# Substitutions in a nanobody against *Francisella orientalis* serine O-acetyltransferase

This site on serine O-acetyltransferase poses a mixed chemical problem: its strands present nonpolar side chains beside a polar backbone, with acidic loops nearby. A binder must cover the nonpolar surface without stranding polar groups. All structures and binding changes here come from computational prediction, not measurement.

Target: MVIGETAVVGNYVSLYHGVTLRSSGNPKLRHTKRHPTVEDEVIIGAGTKILGNITIGKHCRVSPNSVLMESMEPYTTALPIQIKIVHQLTQKINSAM

Starting nanobody: QVQLVESGGGSVQAGGSLRLSCAASGSTSSINLMAWFRQAPGKGREGVAVIYNGQPIYDAVKGRFTISQDNAKNTLYLQMNSLKPEDTAMYYCAADNREPTGFLFFSAKSMKYWGQGTQVTVSS

This is the structural model for those sequences.
């Protein structure tokens, strides 16, 4: 578990095994508030990386083994969406019409 | 422009089953996210099950409820088995059009279309 120096963690937060609260890595942000804020009663699933100066609102749930780089409104569940693979290897989309 | 109408609610004894239906009408061709929410007295509205592009992706009660759609995707179902008194709530159908790029963010405040609700009461 890695918690960056400017990260803020609220009360009753559950950070499962391998959770990381890190900056985005932008060198222009060095010496600033650059790590996540995790508000009260948030649950972050195992292995998830929360990156940048973003806020995870109270009562949010974040799925395990994910990379989250945007803020969440309170009472929100983040469900990872599997990227749909488009089989267009040898064809152009507009040629079939 | 989308209308959602729930049906199938009612009273049932603990251990029983109910099947909820939600008929969608209007400009439904753009709808790719549908969900069931519930609200018990004195509580907030919580997500129960979510289907995205025809695939169930969330189930708050782990195996007791099954979300599904018909082939035309105009009717959403919730099969509720092994009902318990704590399942007593108003059940709502909700729908939206989403184009997420890595996460689907799911909450009651984020859904665009709502039905009026159907009451489910489970007595002990």
């Amino acid at each position: 578990m890695v918690i960056g120096e400017t990260a803020v963690v609220g009360n009753y937060v559950s950070l499962y095994h391998g959770v990381t609260l890190r900056s985005s890595g932008n060198p222009k942000l060095r010496h600033t508030k650059r790590h996540p804020t995790v508000e009260d009663e948030v649950i972050i699933g195992a292995g998830t990386k929360i990156l940048g100066n973003i806020t995870i609102g109270k009562h949010c749930r974040v799925s395990p083994n994910s990379v989250l780089m945007e803020s969440m409104e309170p009472y929100t569940t983040a469900l990872p969406i599997q990227i749909k693979i488009v089989h267009q290897l040898t064809q152009k989309i507009n040629s079939a019409m | 422009q989308v209308q959602l109408v729930e049906s199938g609610g009612g009273s049932v004894q603990a251990g029983g089953s109910l099947r909820l239906s939600c008929a969608a009408s209007g400009s439904t061709s753009s709808i790719n996210l549908m969900a069931w929410f519930r609200q018990a007295p004195g509580k907030g509205r919580e997500g129960v099950a979510v289907i995205y592009n025809g695939q169930p992706i969330y189930d708050a009660v782990k195996g007791r409820f099954t979300i599904s759609q018909d082939n035309a995707k105009n009717t959403l179902y919730l099969q509720m088995n092994s009902l318990k008194p704590e399942d007593t709530a108003m059940y709502y159908c909700a729908a939206d059009n989403r184009e997420p790029t890595g996460f689907l963010f799911f909450s009651a405040k984020s859904m665009k279309y709502w039905g009026q609700g159907t009451q489910v009461t489970v007595s002990s």

Numbering is sequential along each chain, not by an antibody scheme. Initially, the binder's CDR3 runs along target residues Thr76 to Ile81, with backbone hydrogen bonds from binder Gly102, Leu104 and Phe106. Each step modifies the template, meaning the best design so far.

## Step 1: G102R+F106L

With G102R+F106L in CDR3, predicted binding is improved. Leu106 keeps the backbone hydrogen bond to target Thr77 and adds packing against target Leu79. Arg102 only grazes target Ile81, losing the backbone bond glycine made. The new nonpolar contact may help, but neither substitution is isolated. Both enter the template.

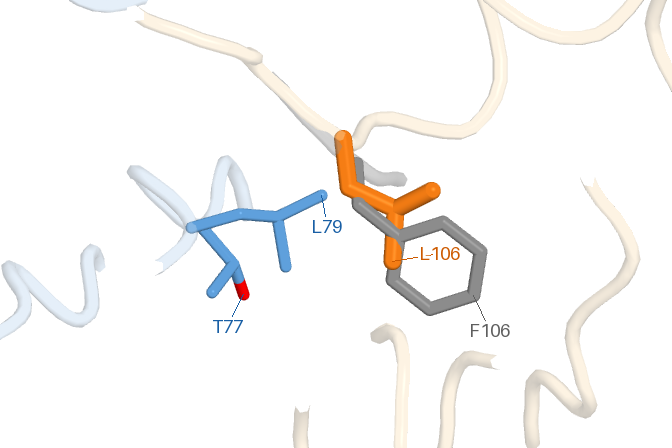
F106L beside target Thr77 and Leu79, with the old side chain gray, the new one orange and target residues blue. Throughout, dashed lines are the polar contacts of just the one model drawn; the text counts only contacts that most of the models share.

## Step 2: L106I+S107P

L106I+S107P greatly reduces predicted binding, and no reliable pose emerges. In the template, Leu106 bonds to target Thr77 and Ser107 rests against target Thr76. Isoleucine branches close to the backbone, while proline restricts it and lacks an amide hydrogen, so either might disturb this pairing. Neither is kept.

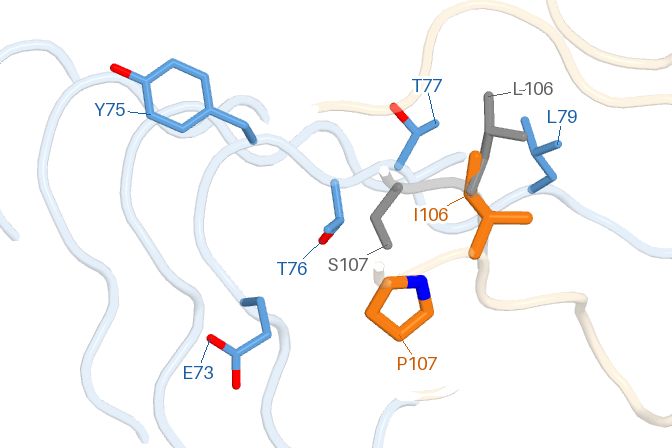
L106I+S107P with target Thr76, Thr77 and Leu79.

## Step 3: L104Y+L106Q

Predicted binding is sharply reduced by L104Y+L106Q, leaving the complex's geometry uncertain. Both original CDR3 leucines pack against target Leu79 and make backbone bonds to its strand. Added bulk at 104 or polarity at 106 could be responsible. The template stands.

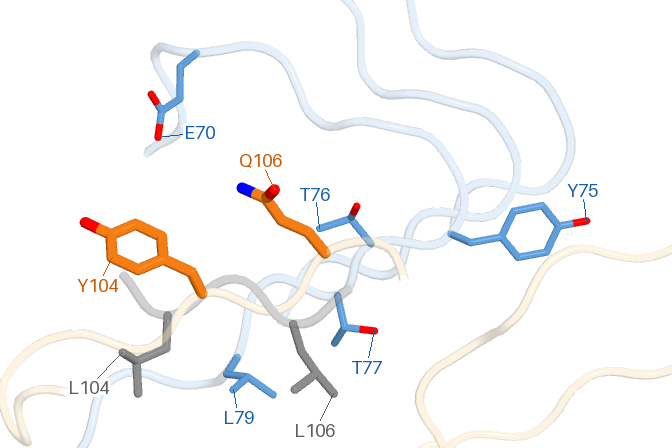
L104Y+L106Q laid onto the earlier pose, with target Thr76, Thr77 and Leu79.

## Step 4: R102K

R102K leaves predicted binding essentially unchanged. Arginine brushes target Ile81, whereas lysine has no persistent contact, suggesting that this light touch contributes little. Arg102 stays.

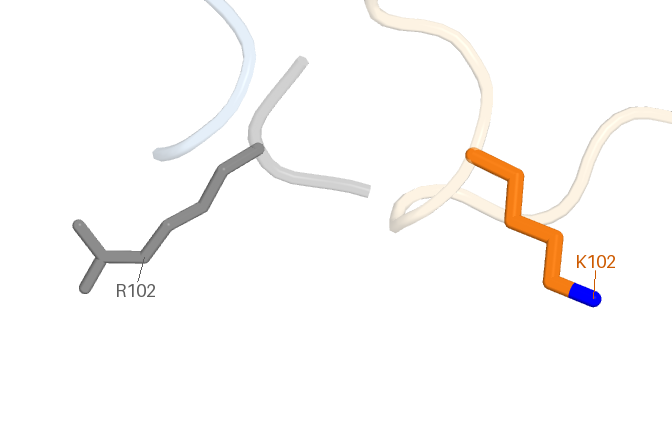
R102K, with the old binder laid onto the new pose and no target residue close enough to draw.

## Step 5: L106Q

L106Q alone greatly reduces predicted binding, with no dependable pose. It is therefore sufficient to account for the loss in step 3. A polar amide probably suits the surroundings of target Thr77 and Leu79 less well than leucine, which is retained.

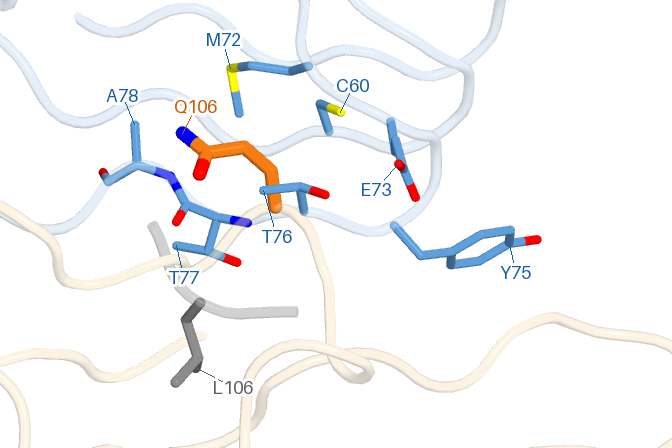
L106Q laid onto the earlier pose, with target residues including Tyr75, Thr76 and Thr77.

## Step 6: Y52F+L104Y

After Y52F+L104Y, predicted binding is about the same. Neither aromatic residue at CDR2 position 52 contacts the target steadily. Tyr104 loses leucine's packing on target Leu79 but preserves the backbone bond to it, so the main chain may matter more here than the side chain. The pair is not adopted.

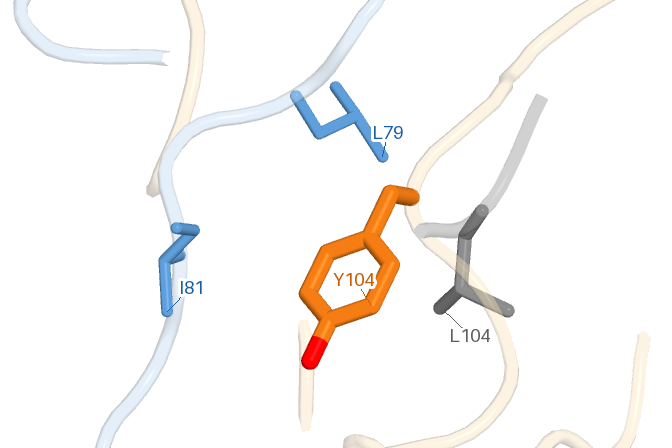
L104Y with target Leu79 and Ile81.

## Step 7: F103L

F103L improves predicted binding. In the template, this CDR3 phenylalanine packs against target Ser66 and Val67; leucine instead lies lightly against target Leu79 and Ile85. Sparser contact does not explain the gain, although a smaller side chain might let the loop settle more easily. Leu103 is carried forward.

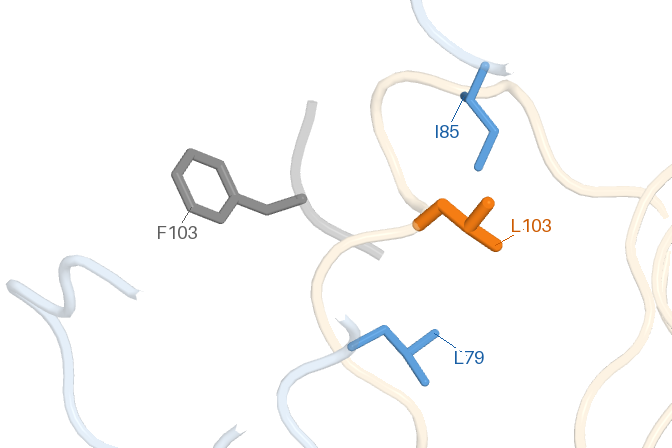
F103L with target Leu79 and Ile85, the old binder laid onto the new pose.

## Step 8: T101S

Predicted binding holds level with T101S. Removing the methyl group from this CDR3 residue ends a marginal contact with target Leu89, apparently at little cost. The template keeps threonine.

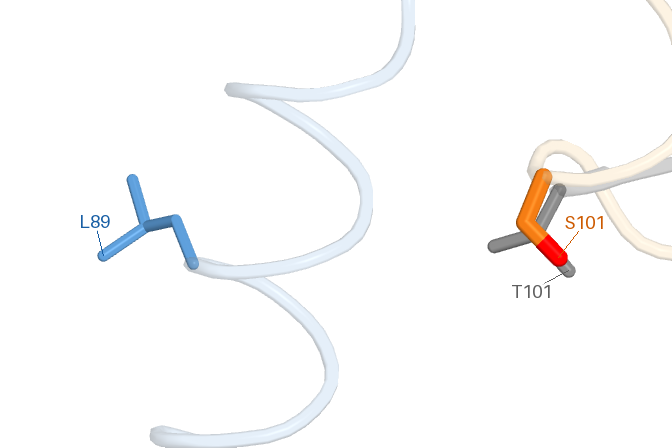
T101S with target Leu89.

## Step 9: L106F+K109G

For L106F+K109G, predicted binding is much reduced and the pose is unresolved. The pair replaces the leucine beside target Thr77 and Leu79 and removes the CDR3 lysine that forms a salt bridge with target Glu73. Phe106 is compatible with a pose in the starting design, so its effect may depend on context. Both are discarded.

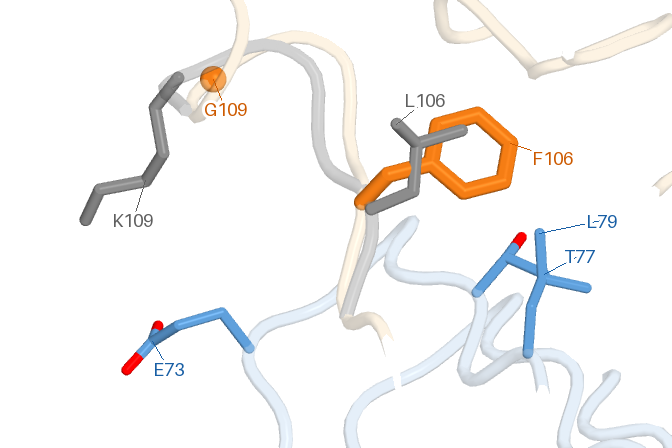
L106F+K109G with target Glu73, Thr77 and Leu79.

## Step 10: I57L

I57L makes no appreciable difference to predicted binding. In CDR2, Ile57 skims target Leu79, Pro80, Gln82 and Ile85, while leucine packs on Ile85. The two isomers seem interchangeable here, and isoleucine remains.

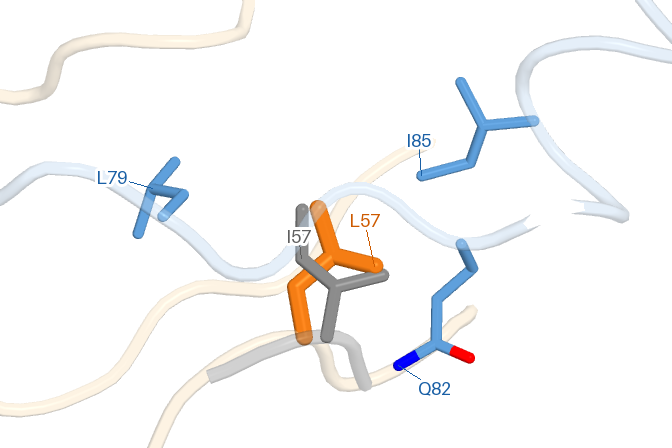
I57L with target Leu79, Gln82 and Ile85.

## Step 11: I57L+K109R

Combining I57L+K109R leaves predicted binding unchanged. Leu57 now only brushes target Pro80. Arg109 reproduces lysine's packing and salt bridge with target Glu73, as befits another long, positively charged side chain. The template is unaltered.

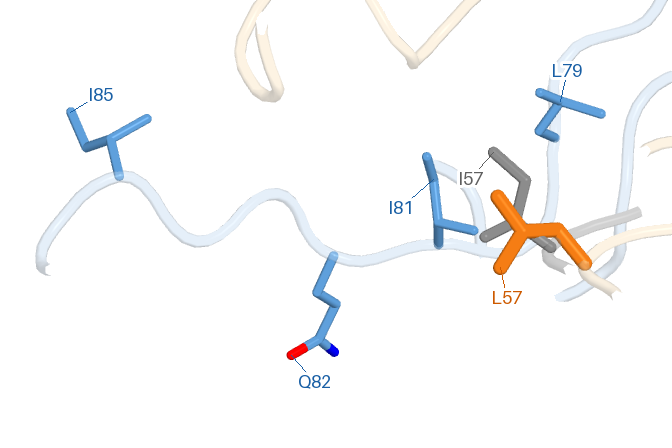
I57L with target Leu79, Ile81, Gln82 and Ile85.

## Step 12: F105A+S107K

F105A+S107K reduces predicted binding, and the pose moves. The Phe105 ring in CDR3 lies against target Leu68, Glu70, Met72, Thr76 and Ala78; alanine makes only glancing contact with Thr76, Thr77 and Leu79. Lys107 maintains packing on target Thr76 and adds a salt bridge to Glu73. Losing the ring's broad coverage is the likely cost, though it is not tested alone. Neither substitution is retained.

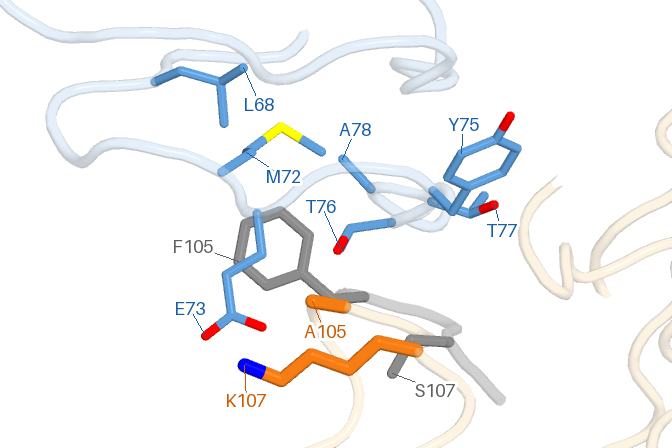
F105A+S107K with target residues including Leu68, Met72, Glu73, Thr76 and Ala78.

## Step 13: M34L

Predicted binding is improved by M34L, although neither residue at this CDR1 position steadily touches the target. The pose shifts: binder Tyr52 packs on target Ile81, binder Ile57 packs on target Leu79, and binder Arg102 gains a backbone bond to Ile81. Meanwhile, Leu106 loses its packing on Leu79. The effect appears indirect, perhaps through how the loops are supported. Leu34 joins the template.

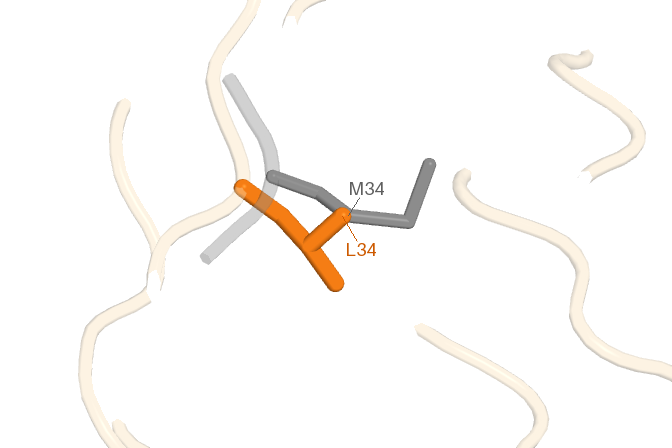
M34L, with no target residue close enough to draw.

## Step 14: L106G

L106G produces a large reduction in predicted binding, with no trustworthy pose. Leucine's remaining contact is its backbone bond to target Thr77, which glycine could in principle make. The side chain may therefore help hold the loop in shape for pairing. Leu106 stays.

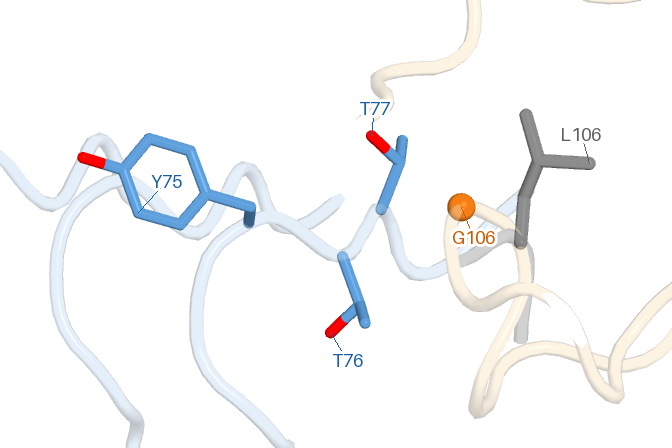
L106G with target Tyr75, Thr76 and Thr77.

## Step 15: S107G+S110K

With S107G+S110K in CDR3, predicted binding is improved. Serine's packing on target Thr76 gives way to light glycine contacts with Tyr75 and Thr76, and binder Leu103 loses its packing on target Pro80. Position 110 has no steady contact before or after. These contacts do not explain the gain; backbone freedom or added positive charge might contribute. Both substitutions are carried forward.

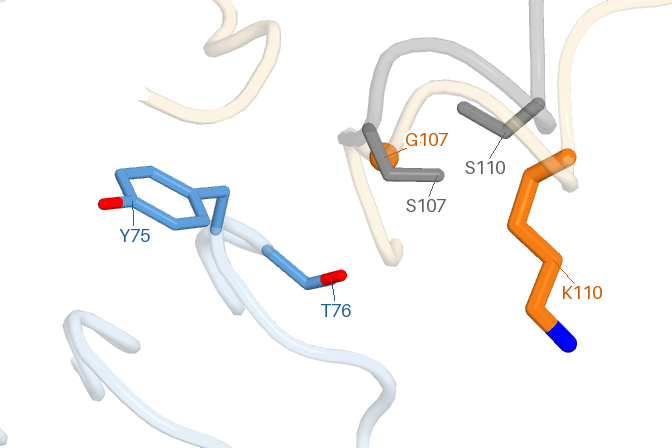
S107G+S110K with target Tyr75 and Thr76.

## Step 16: I57L+K109G

I57L+K109G leaves predicted binding about level. Leu57 packs on target Ile81, which isoleucine only grazes, while Gly109 gives up the salt bridge to target Glu73. In the binder framework, the Gly44 backbone gains a hydrogen bond to target Tyr75, and Glu46 loses one to target His59. The salt bridge seems dispensable in this setting, which casts suspicion on Phe106 in step 9, albeit in a different template. The pair is not kept.

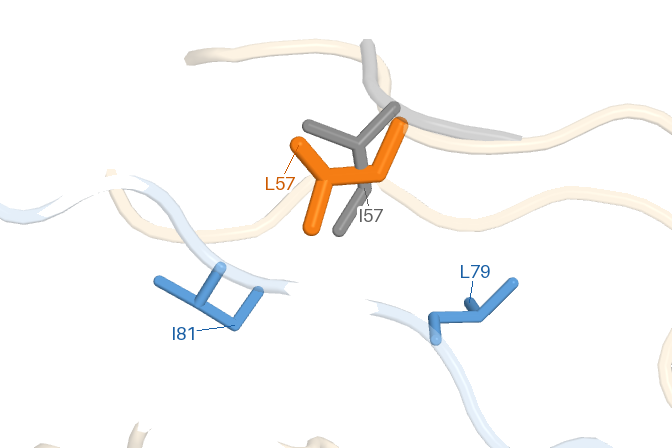
I57L with target Leu79 and Ile81.

## M34L+G102R+F103L+F106L+S107G+S110K

The best design is the template from step 15. Its predicted binding is greatly improved over the start, and its interface is modelled with confidence.

Final nanobody: QVQLVESGGGSVQAGGSLRLSCAASGSTSSINLLAWFRQAPGKGREGVAVIYNGQPIYDAVKGRFTISQDNAKNTLYLQMNSLKPEDTAMYYCAADNREPTRLLFLGAKKMKYWGQGTQVTVSS

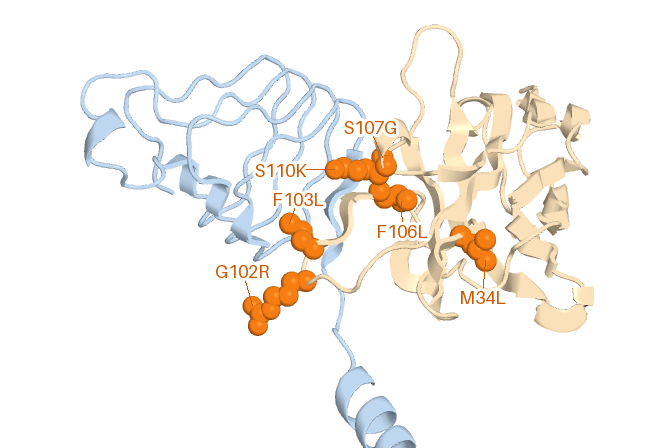
The final complex, with the target pale blue, the binder pale orange and side chains that differ from the start as orange spheres.

## What the predictions favor at this site

The predictions favor a CDR3 that pairs backbone to backbone with the target, joining binder positions 102, 104 and 106 to target Ile81, Leu79 and Thr77, respectively. Leucine is preferred at 106: every variant that replaces it loses a reliable pose, including glutamine and glycine tested alone. Positions 102 and 104 are more permissive, accepting lysine and tyrosine, respectively.

A large nonpolar side chain appears useful at 105, where phenylalanine covers the patch around target Leu68, Met72 and Ala78. Leucine does better than phenylalanine at 103, and better than methionine at 34, away from the interface. Glycine at 107 and lysine at 110 are favored as a pair.

Around this core, binder Tyr52 and Tyr58 pack against the same stretch of the target, and framework Glu46 contacts target His59 and Tyr75. Either lysine or arginine at 109 complements target Glu73, though that bridge is not always needed. The main things to avoid are replacing Leu106 and, less certainly, shrinking Phe105 or placing proline at 107.